Biochemist: The target is a PQQ-like domain-containing protein from Flavobacterium: MKKIIIFILVISFSCKNRKEKLEYLICKDSVQYWNYEWPRERANYHGFTFSFDKNGKVTKYSFSKVKNKRWIFSDIPDTSIYRWEITNDSILIVMGTKKKIIRYTEDTIYAIDIESNENVYYTRVKGNLHIEKFPKIKIIKDDSLTGKKVDIKPLNI

The starting minibinder is: QQTVGNFRFTIEPNDSDDDNDGILNPEEKKLAKELLKSLIEKSKGKEDDDDTIYLKTLLIKAIYGPDDDKKVEKELRKIR

Folding the sequences together gives this model.
């Protein structure tokens, strides 16, 4: 009985200490930005950027690494789902998504998405960000173009 | 203005103060899905260049975001 109780208490204290270290890593001051990425088989293309605040609030930005651009996609009126937390067993929960943290450095968090079982990464962003509105996309289907095979030209921003 | 298959399209900065937030209506989403399908077919068997990656990324986010982030992530992982 006593040995089992002591064992449970030691495990609980170690988990709480690790949780607090991860919380400090993620957001030391008032706000910290992190890029959310997946494995870089396709280097420099895309993901999301999150802002994590000290009060457990999160904001999600669309991120194009290829163009080094970030934008807010829409006005989202209900911020109650825009929360982050760390569990005692090192699960990072962001807007309800669950990532098991495997290891970390000062600038990188290595995790596994619990639902997909895929590797994901968070990389620290230094400094403030410039955020834009999502671009306007207009599309017209034009049958007079049938048979033309025009590849994408360099896109202007 | 750019073309892929039988589609014309433009991508313009959104610097208006009005209510245009970049959300596509159902008809626009249908066209975007058809354009994305055409773009994937033309890039089949090739590694995408940066501009093709960017266009696929914008289309996927416009079609499935903001409503289905998991679908967006799944589709973005398919870009070659």

Structural biologist: Every structure and binding verdict here comes from prediction, not measurement.

Biochemist: The first mutant makes the binder swaps Glu12Asp, Lys42Glu and Gly65Arg. Glu12 pairs backbones with target Lys136, while Lys42 and Gly65 only graze the target. I only have budget for better binders. Does this qualify?

Structural biologist: It doesn't; predicted binding goes down. Asp12 keeps the pairing and Arg65 meets target Phe73, but binder Asn14 loses its hydrogen bond to target Phe134, which may contribute. The starting design remains the current lead.

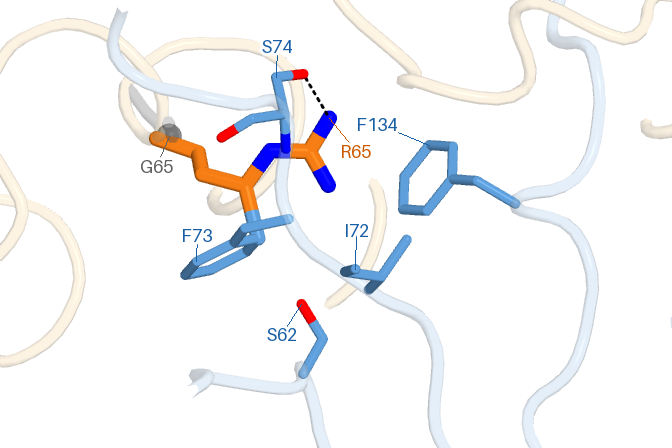
Gly65Arg near target Phe73 and Phe134, with the old residue gray, the new one orange and target residues blue. Dashes in these pictures mark polar contacts in a single prediction; only those that persist from model to model count as bonds in the text.

Biochemist: Next come Phe9Trp, Lys61Leu and Glu73Asp. Phe9 touches target Ile139, Lys61 hydrogen-bonds to target Gly47, Ser62 and Phe63, and Glu73 to target Tyr36. Is this a poorer binder?

Structural biologist: No, it is predicted to be equivalent. The pose shifts, leaving Trp9 and Asp73 little contact. Leu61 settles against target Trp71, Phe73 and Phe134, perhaps compensating.

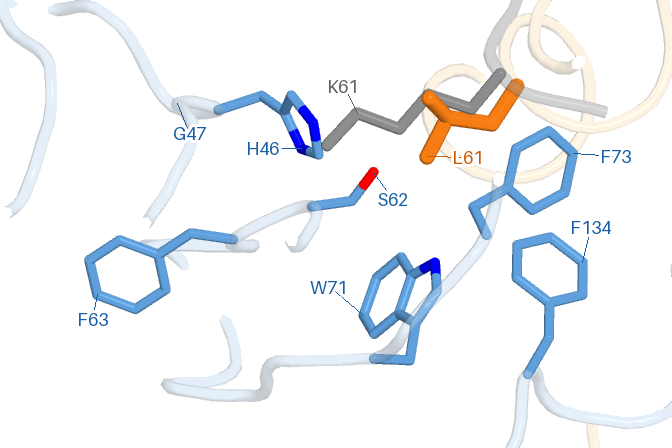
Lys61Leu among target Ser62, Trp71, Phe73 and Phe134.

Biochemist: How would binding shift with Gln2Asn, Asp19Pro and Val72Ala? Gln2 contacts target Lys153 and Leu155, Asp19 has no stable partner, and Val72 touches target Phe48.

Structural biologist: It is predicted to strengthen greatly, making this the current lead. Asn2 keeps a hydrogen bond to target Lys153, Ala72 meets target Phe73, and binder Asp21 gains a salt bridge to target Lys136. Pro19 stays off the interface but might stiffen its loop. No swap can be credited alone.

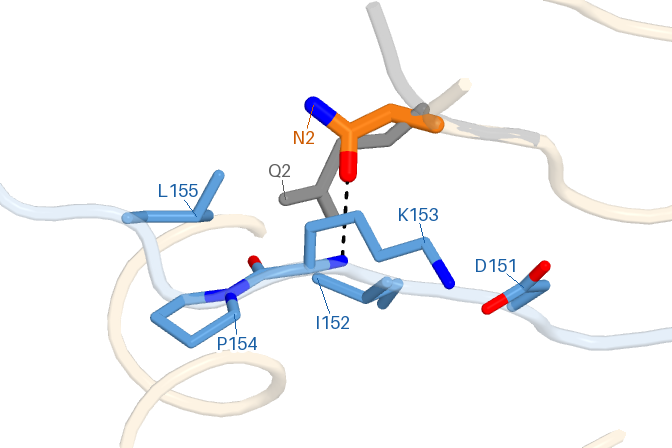
Gln2Asn beside target Lys153 and Leu155.

Biochemist: Do Glu12Asp, Lys42Asn and Glu73Asn improve recognition? Glu12 still pairs with target Lys136, Lys42 now contacts target Gly147 and Val150, and Glu73 forms a salt bridge with target Lys60.

Structural biologist: No, computed recognition worsens sharply. No reliable binding arrangement emerges, so blaming the removal of Glu73's charge is only a guess.

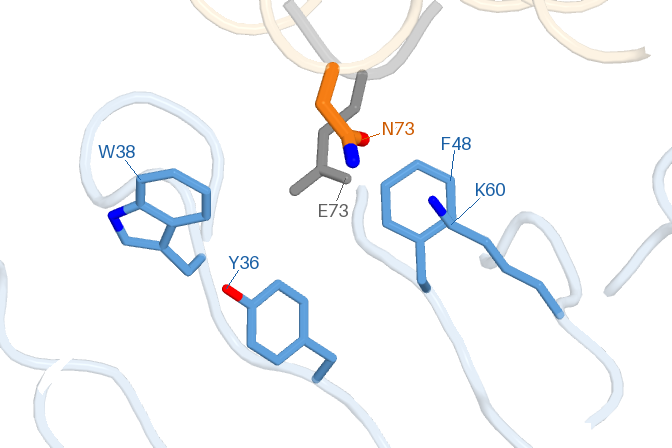
Glu73Asn near target Trp38, Phe48 and Lys60.

Biochemist: Do Ile23Phe, Lys42Glu and Gly65Arg improve complementarity? Loop residue Ile23 has no lasting contact, Lys42 touches target Gly147 and Val150, and Gly65 brushes target Phe73.

Structural biologist: Yes, modelled binding improves, and this becomes the current lead. Phe23 rests against target Asp75, Arg65 forms a salt bridge with it and touches target Phe134, and Glu42 retains target Val150. Engaging Asp75 plausibly helps. Two of these swaps also appear in the weaker first mutant, so context seems to matter.

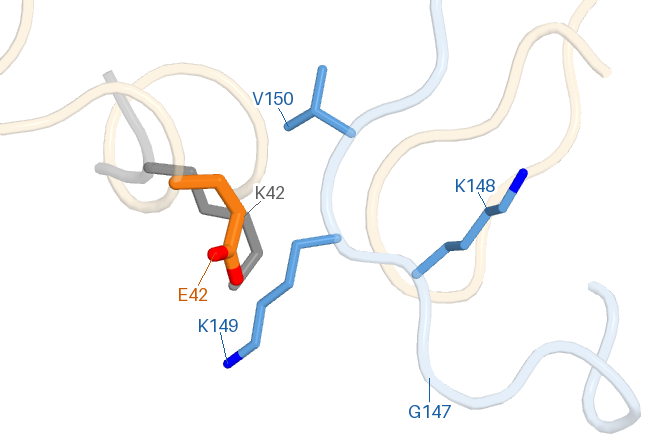
Lys42Glu beside target Gly147, Lys148, Lys149 and Val150.

Biochemist: Is binding diminished by Glu12Asp, Lys29Arg and Thr52Val? Glu12 pairs with target Lys136, Lys29 is off the interface, and Thr52 skims target Ile152.

Structural biologist: No, predicted binding is about the same. All three positions behave as before, probably because backbone pairing survives a shorter side chain and the other two are peripheral.

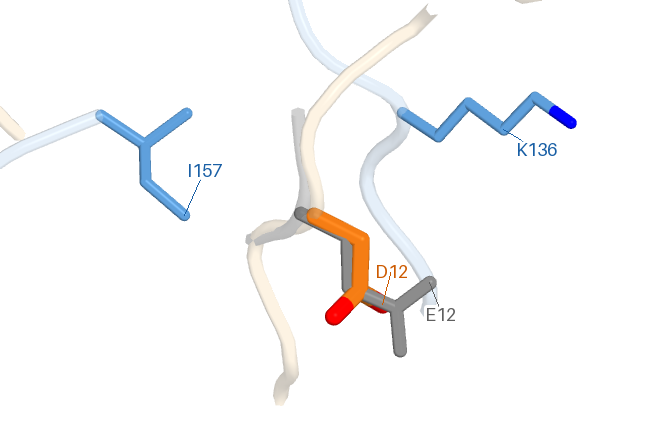
Glu12Asp near target Lys136 and Ile157.

Biochemist: Consider Leu24Met, Tyr54Leu and Arg65Leu. Leu24 grazes target Ile137, and Arg65 bridges to target Asp75. Tyr54, on the second helix, nestles among target Ser64, Lys67, Trp71, Leu155 and Ile157. Is this mutant worth my budget?

Structural biologist: It isn't; predicted binding falls steeply. Leu54 touches target Trp71, Phe134 and Pro135 but loses tyrosine's hydrogen bond to target Ile157. Leu65 trades the salt bridge for target Ile76, and Met24 contacts little. Either lost polar interaction could matter.

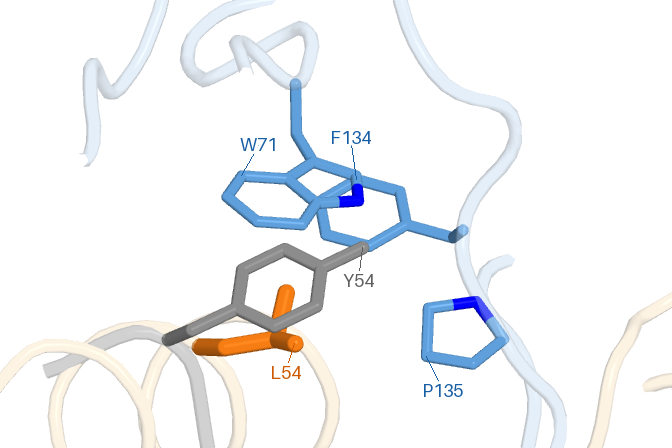
Tyr54Leu with target Trp71, Phe134 and Pro135, the old binder overlaid on the new pose.

Biochemist: Do Asp15Glu, Ala72Arg and Arg77Phe make a poorer binder? Asp15 skims target Lys133, Ala72 touches target Phe73, and Arg77 bridges to target Glu118.

Structural biologist: Yes, a poorer one in the model. Glu15 changes little, Arg72 gains a salt bridge to target Asp75, and Phe77 lies against target Trp38 and Arg42. Losing the Glu118 bridge may outweigh the gains.

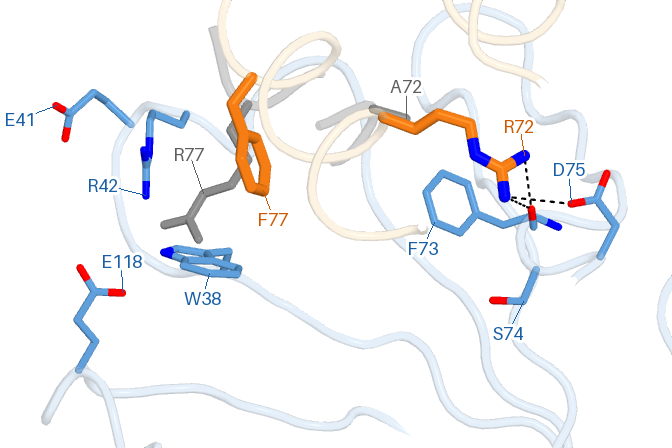
Arg77Phe and Ala72Arg with target Trp38, Arg42, Phe73, Asp75 and Glu118.

Biochemist: How would binding respond to Phe7Asp, Glu12Asp and Arg65Ala? On the binder's strand, Phe7 covers target Ile139 and Lys141 and Glu12 pairs with target Lys136; Arg65 holds target Asp75.

Structural biologist: It is expected to weaken greatly, and the binder cannot be placed with confidence. Since Glu12Asp is tolerated elsewhere, I suspect the charge beside hydrophobic Ile139, the missing arginine, or both.

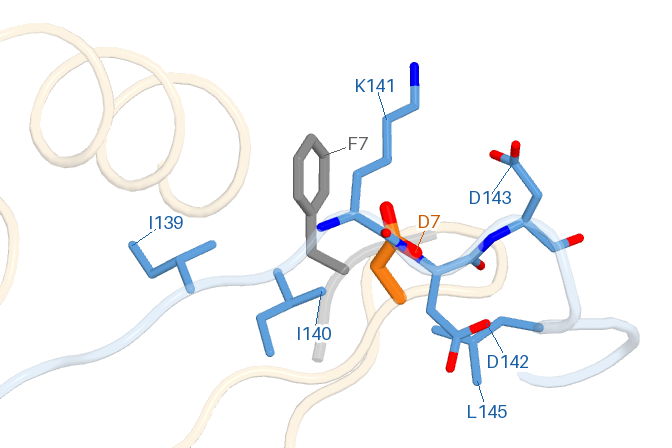
Phe7Asp near target Ile139 and Lys141, the mutant overlaid on the earlier design's pose.

Biochemist: Do Val4Phe, Ile11Phe and Leu55Ile confer better recognition? Val4 touches target Val150 and Ile152, Leu55 shares Ile152, and Ile11 meets target Pro135, Leu155 and Ile157.

Structural biologist: No, predicted recognition worsens. Phe4 loses Ile152, Phe11 exchanges Pro135 for target Ile137, and Ile55 adds Leu155. Binder Asp51 also loses its salt bridge to target Lys67, so the extra bulk may disturb neighbouring contacts.

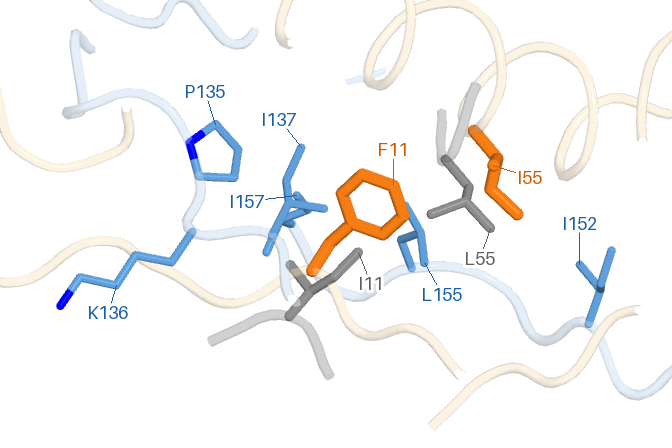
Ile11Phe and Leu55Ile among target Ile137, Ile152, Leu155 and Ile157.

Biochemist: Is complementarity better with Arg8Lys, Asp69Leu and Arg80Tyr? Arg8 bridges to target Asp142, Asp69 hydrogen-bonds to target Ser74, and Arg80 sits near the like-charged target Arg42.

Structural biologist: No, computed binding is much worse. Lys8 keeps its bridge, Tyr80 meets target His46, and Leu69 lies against target Lys60, Phe73 and Met95. Binder Lys61 and Glu73 lose their salt bridges, suggesting that a greasier third helix disrupts the polar network.

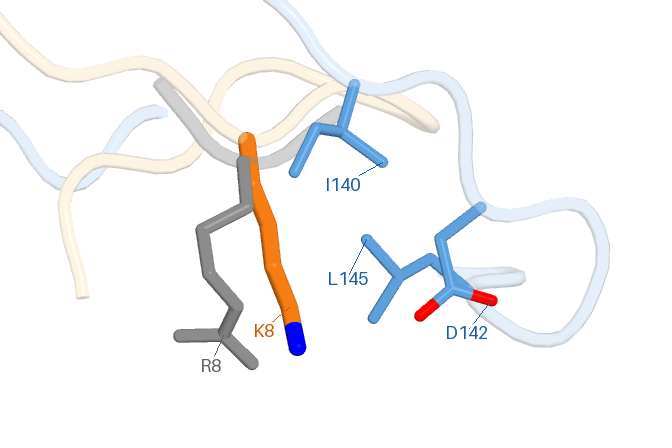
Arg8Lys beside target Ile140, Asp142 and Leu145.

Biochemist: Do Glu42Leu, Lys61Leu and Lys71Gln diminish binding? Glu42 touches target Val150, Lys61 now engages target Phe73, Asp75 and Phe134, and Lys71 has no regular partner.

Structural biologist: No, it is essentially undiminished in the prediction. Leu42 adds target Lys148, and Gln71 stays uninvolved. Leu61 fits against target Trp71, Phe73 and Phe134, where hydrophobic contact may offset its lost salt bridge.

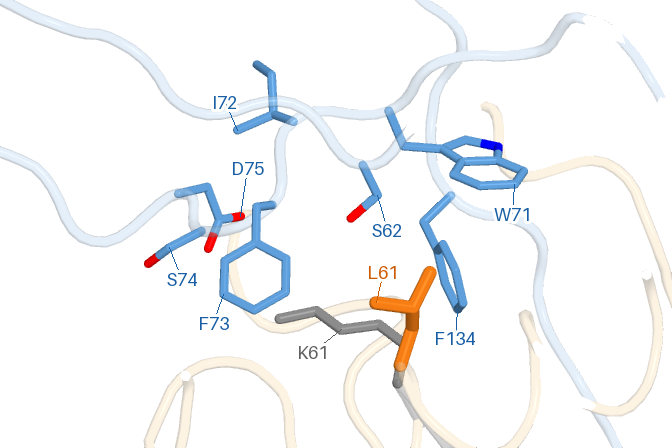
Lys61Leu with target Trp71, Phe73, Asp75 and Phe134.

Biochemist: Take Glu12Asp, Glu42Asp and Thr52Asn. Glu12 pairs with target Lys136, Glu42 touches target Val150, and Thr52 brushes target Ile152. Does this one earn its cost?

Structural biologist: It doesn't; predicted binding is flat. All three contacts persist, suggesting these positions aren't fussy.

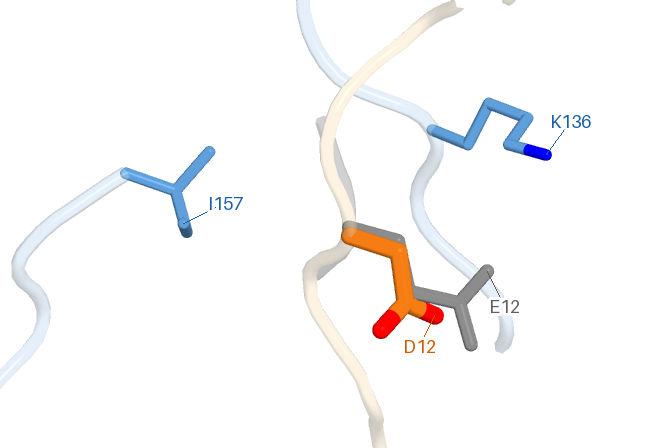
Glu12Asp alongside target Lys136 and Ile157.

Biochemist: Is a mutant with Thr3Ile, Thr10His and Arg80Leu a poorer binder? The threonines pair backbones with target Asp151 and Lys138 respectively, and Arg80 neighbours target Arg42.

Structural biologist: Yes, it is predicted to be far poorer. Both pairings survive, and Leu80 meets target Pro39 and His46. The binder's second helix loses contacts with target Val66 and Trp71 but gains others, so the contacts don't clearly explain the drop.

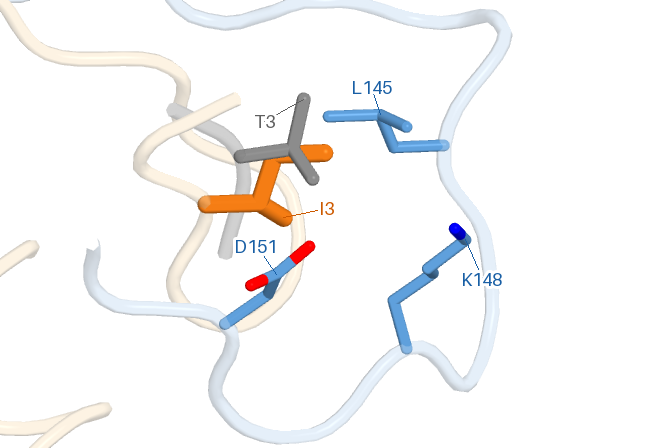
Thr3Ile near target Leu145, Lys148 and Asp151.

Biochemist: Which way would binding move with Thr3His, Arg8Leu and Thr10Gln? The old residues pair backbones with target Asp151, Ile140 and Lys138 respectively, and Arg8 also bridges to target Asp142.

Structural biologist: The model has it weakening greatly. Leu8 and Gln10 stay paired, but the salt bridge disappears, and binder His3 and Gly5 lose their backbone bonds. The binder's opening stretch probably grips less well.

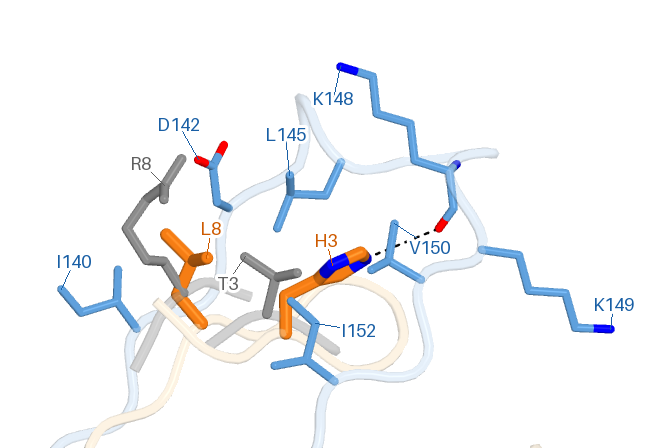
Thr3His and Arg8Leu with target Ile140, Asp142, Leu145 and Val150.

Biochemist: Would Arg8Thr, Leu58Ile and Asp69Pro improve recognition? Arg8 holds target Asp142, Leu58 sits against target Trp71, Phe134 and Pro135, and Asp69 bonds to target Ser74.

Structural biologist: No, predicted recognition is far worse, and the binder shifts. Thr8 loses the salt bridge, Ile58 leaves Trp71, and Pro69 touches target Pro77 instead of Ser74. Any of these could contribute.

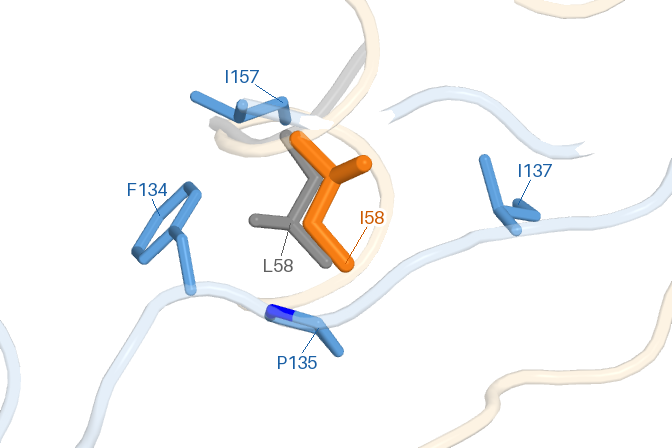
Leu58Ile with target Phe134, Pro135 and Ile137, the old binder overlaid on the new pose.

Biochemist: Do Leu31Glu, Leu35Arg and Leu59His improve the fit? Leu31 and Leu35, on the first helix, lean on target Ile139, which Leu59 just reaches.

Structural biologist: No, modelled binding worsens greatly and the pose changes. Glu31 and Arg35 largely disengage, while His59 meets target Ile137. Charged side chains probably suit this hydrophobic patch poorly and may also unsettle the binder's fold.

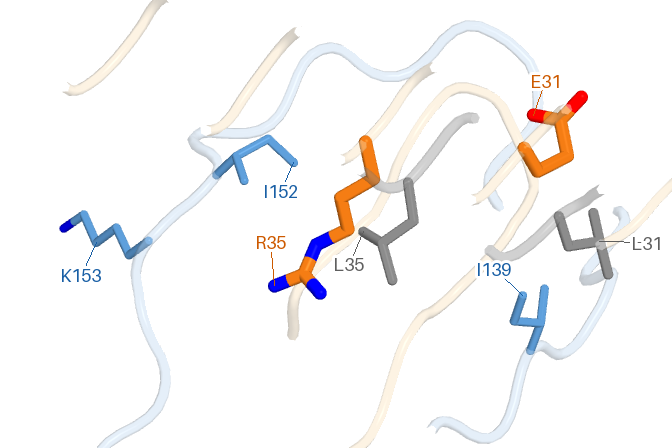
Leu35Arg and Leu31Glu near target Ile139, Ile152 and Lys153.

Biochemist: Is binding diminished with Asn2Gln, Thr52Val and Lys61Leu? Asn2 hydrogen-bonds to target Lys153, Thr52 grazes target Ile152, and Lys61 engages target Phe73, Asp75 and Phe134.

Structural biologist: No, predicted binding holds about level. Gln2 keeps the hydrogen bond, Val52 remains marginal, and Leu61 again seems to replace polar bonds with packing against aromatic rings.

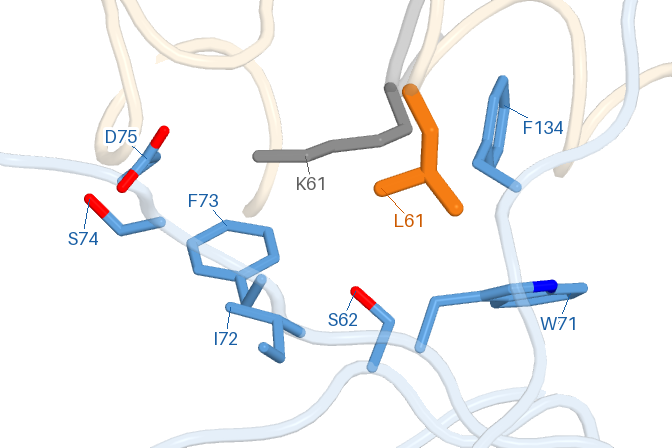
Lys61Leu beside target Ser62, Trp71, Phe73 and Phe134.

Biochemist: Which design comes out best overall?

Structural biologist: The current lead, carrying Gln2Asn, Asp19Pro, Ile23Phe, Lys42Glu, Gly65Arg and Val72Ala. Its interface is confidently modelled, and it is predicted to bind far better than the start.

Its sequence is: QNTVGNFRFTIEPNDSDDPNDGFLNPEEKKLAKELLKSLIEESKGKEDDDDTIYLKTLLIKAIYRPDDDKKAEKELRKIR

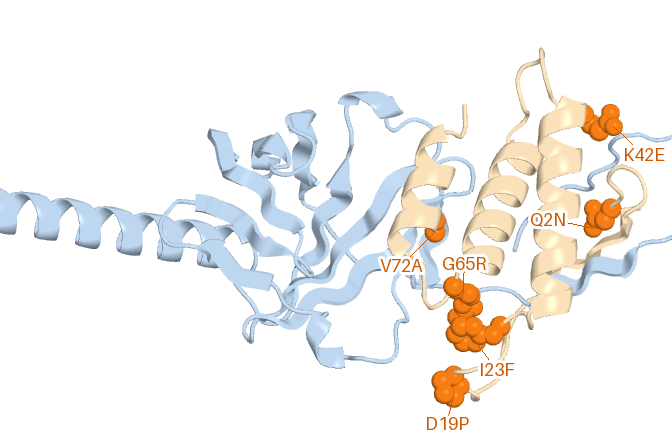
The final complex, with the target pale blue, the binder pale orange and side chains that differ from the start as orange spheres.

Biochemist: So what does this target want from a binder?

Structural biologist: The swaps come in groups, so individual preferences are inferences. The predictions favor a strand that pairs backbones with target Lys136, Lys138 and Ile140, with Arg8 reaching target Asp142. They favor hydrophobic Phe7, Leu31 and Leu35 around target Ile139, modest aliphatic side chains at binder positions 4 and 11, and Tyr54 and Leu58 against target Trp71.

Around that core, they favor matched polar partners: binder Arg65 with target Asp75, binder Asp69 with target Ser74, binder Glu73 with target Lys60, and binder Arg77 with target Glu118. Binder positions 12, 42 and 52 allow some variation, and 61 accepts lysine or leucine.

They disfavor putting charges on the hydrophobic patch, enlarging positions 4 and 11, and trading the charged residues at 65, 69, 77 or 80 for greasy ones. That includes binder Arg80: although it sits near a like charge, both mutants that replace it are predicted to bind far more weakly.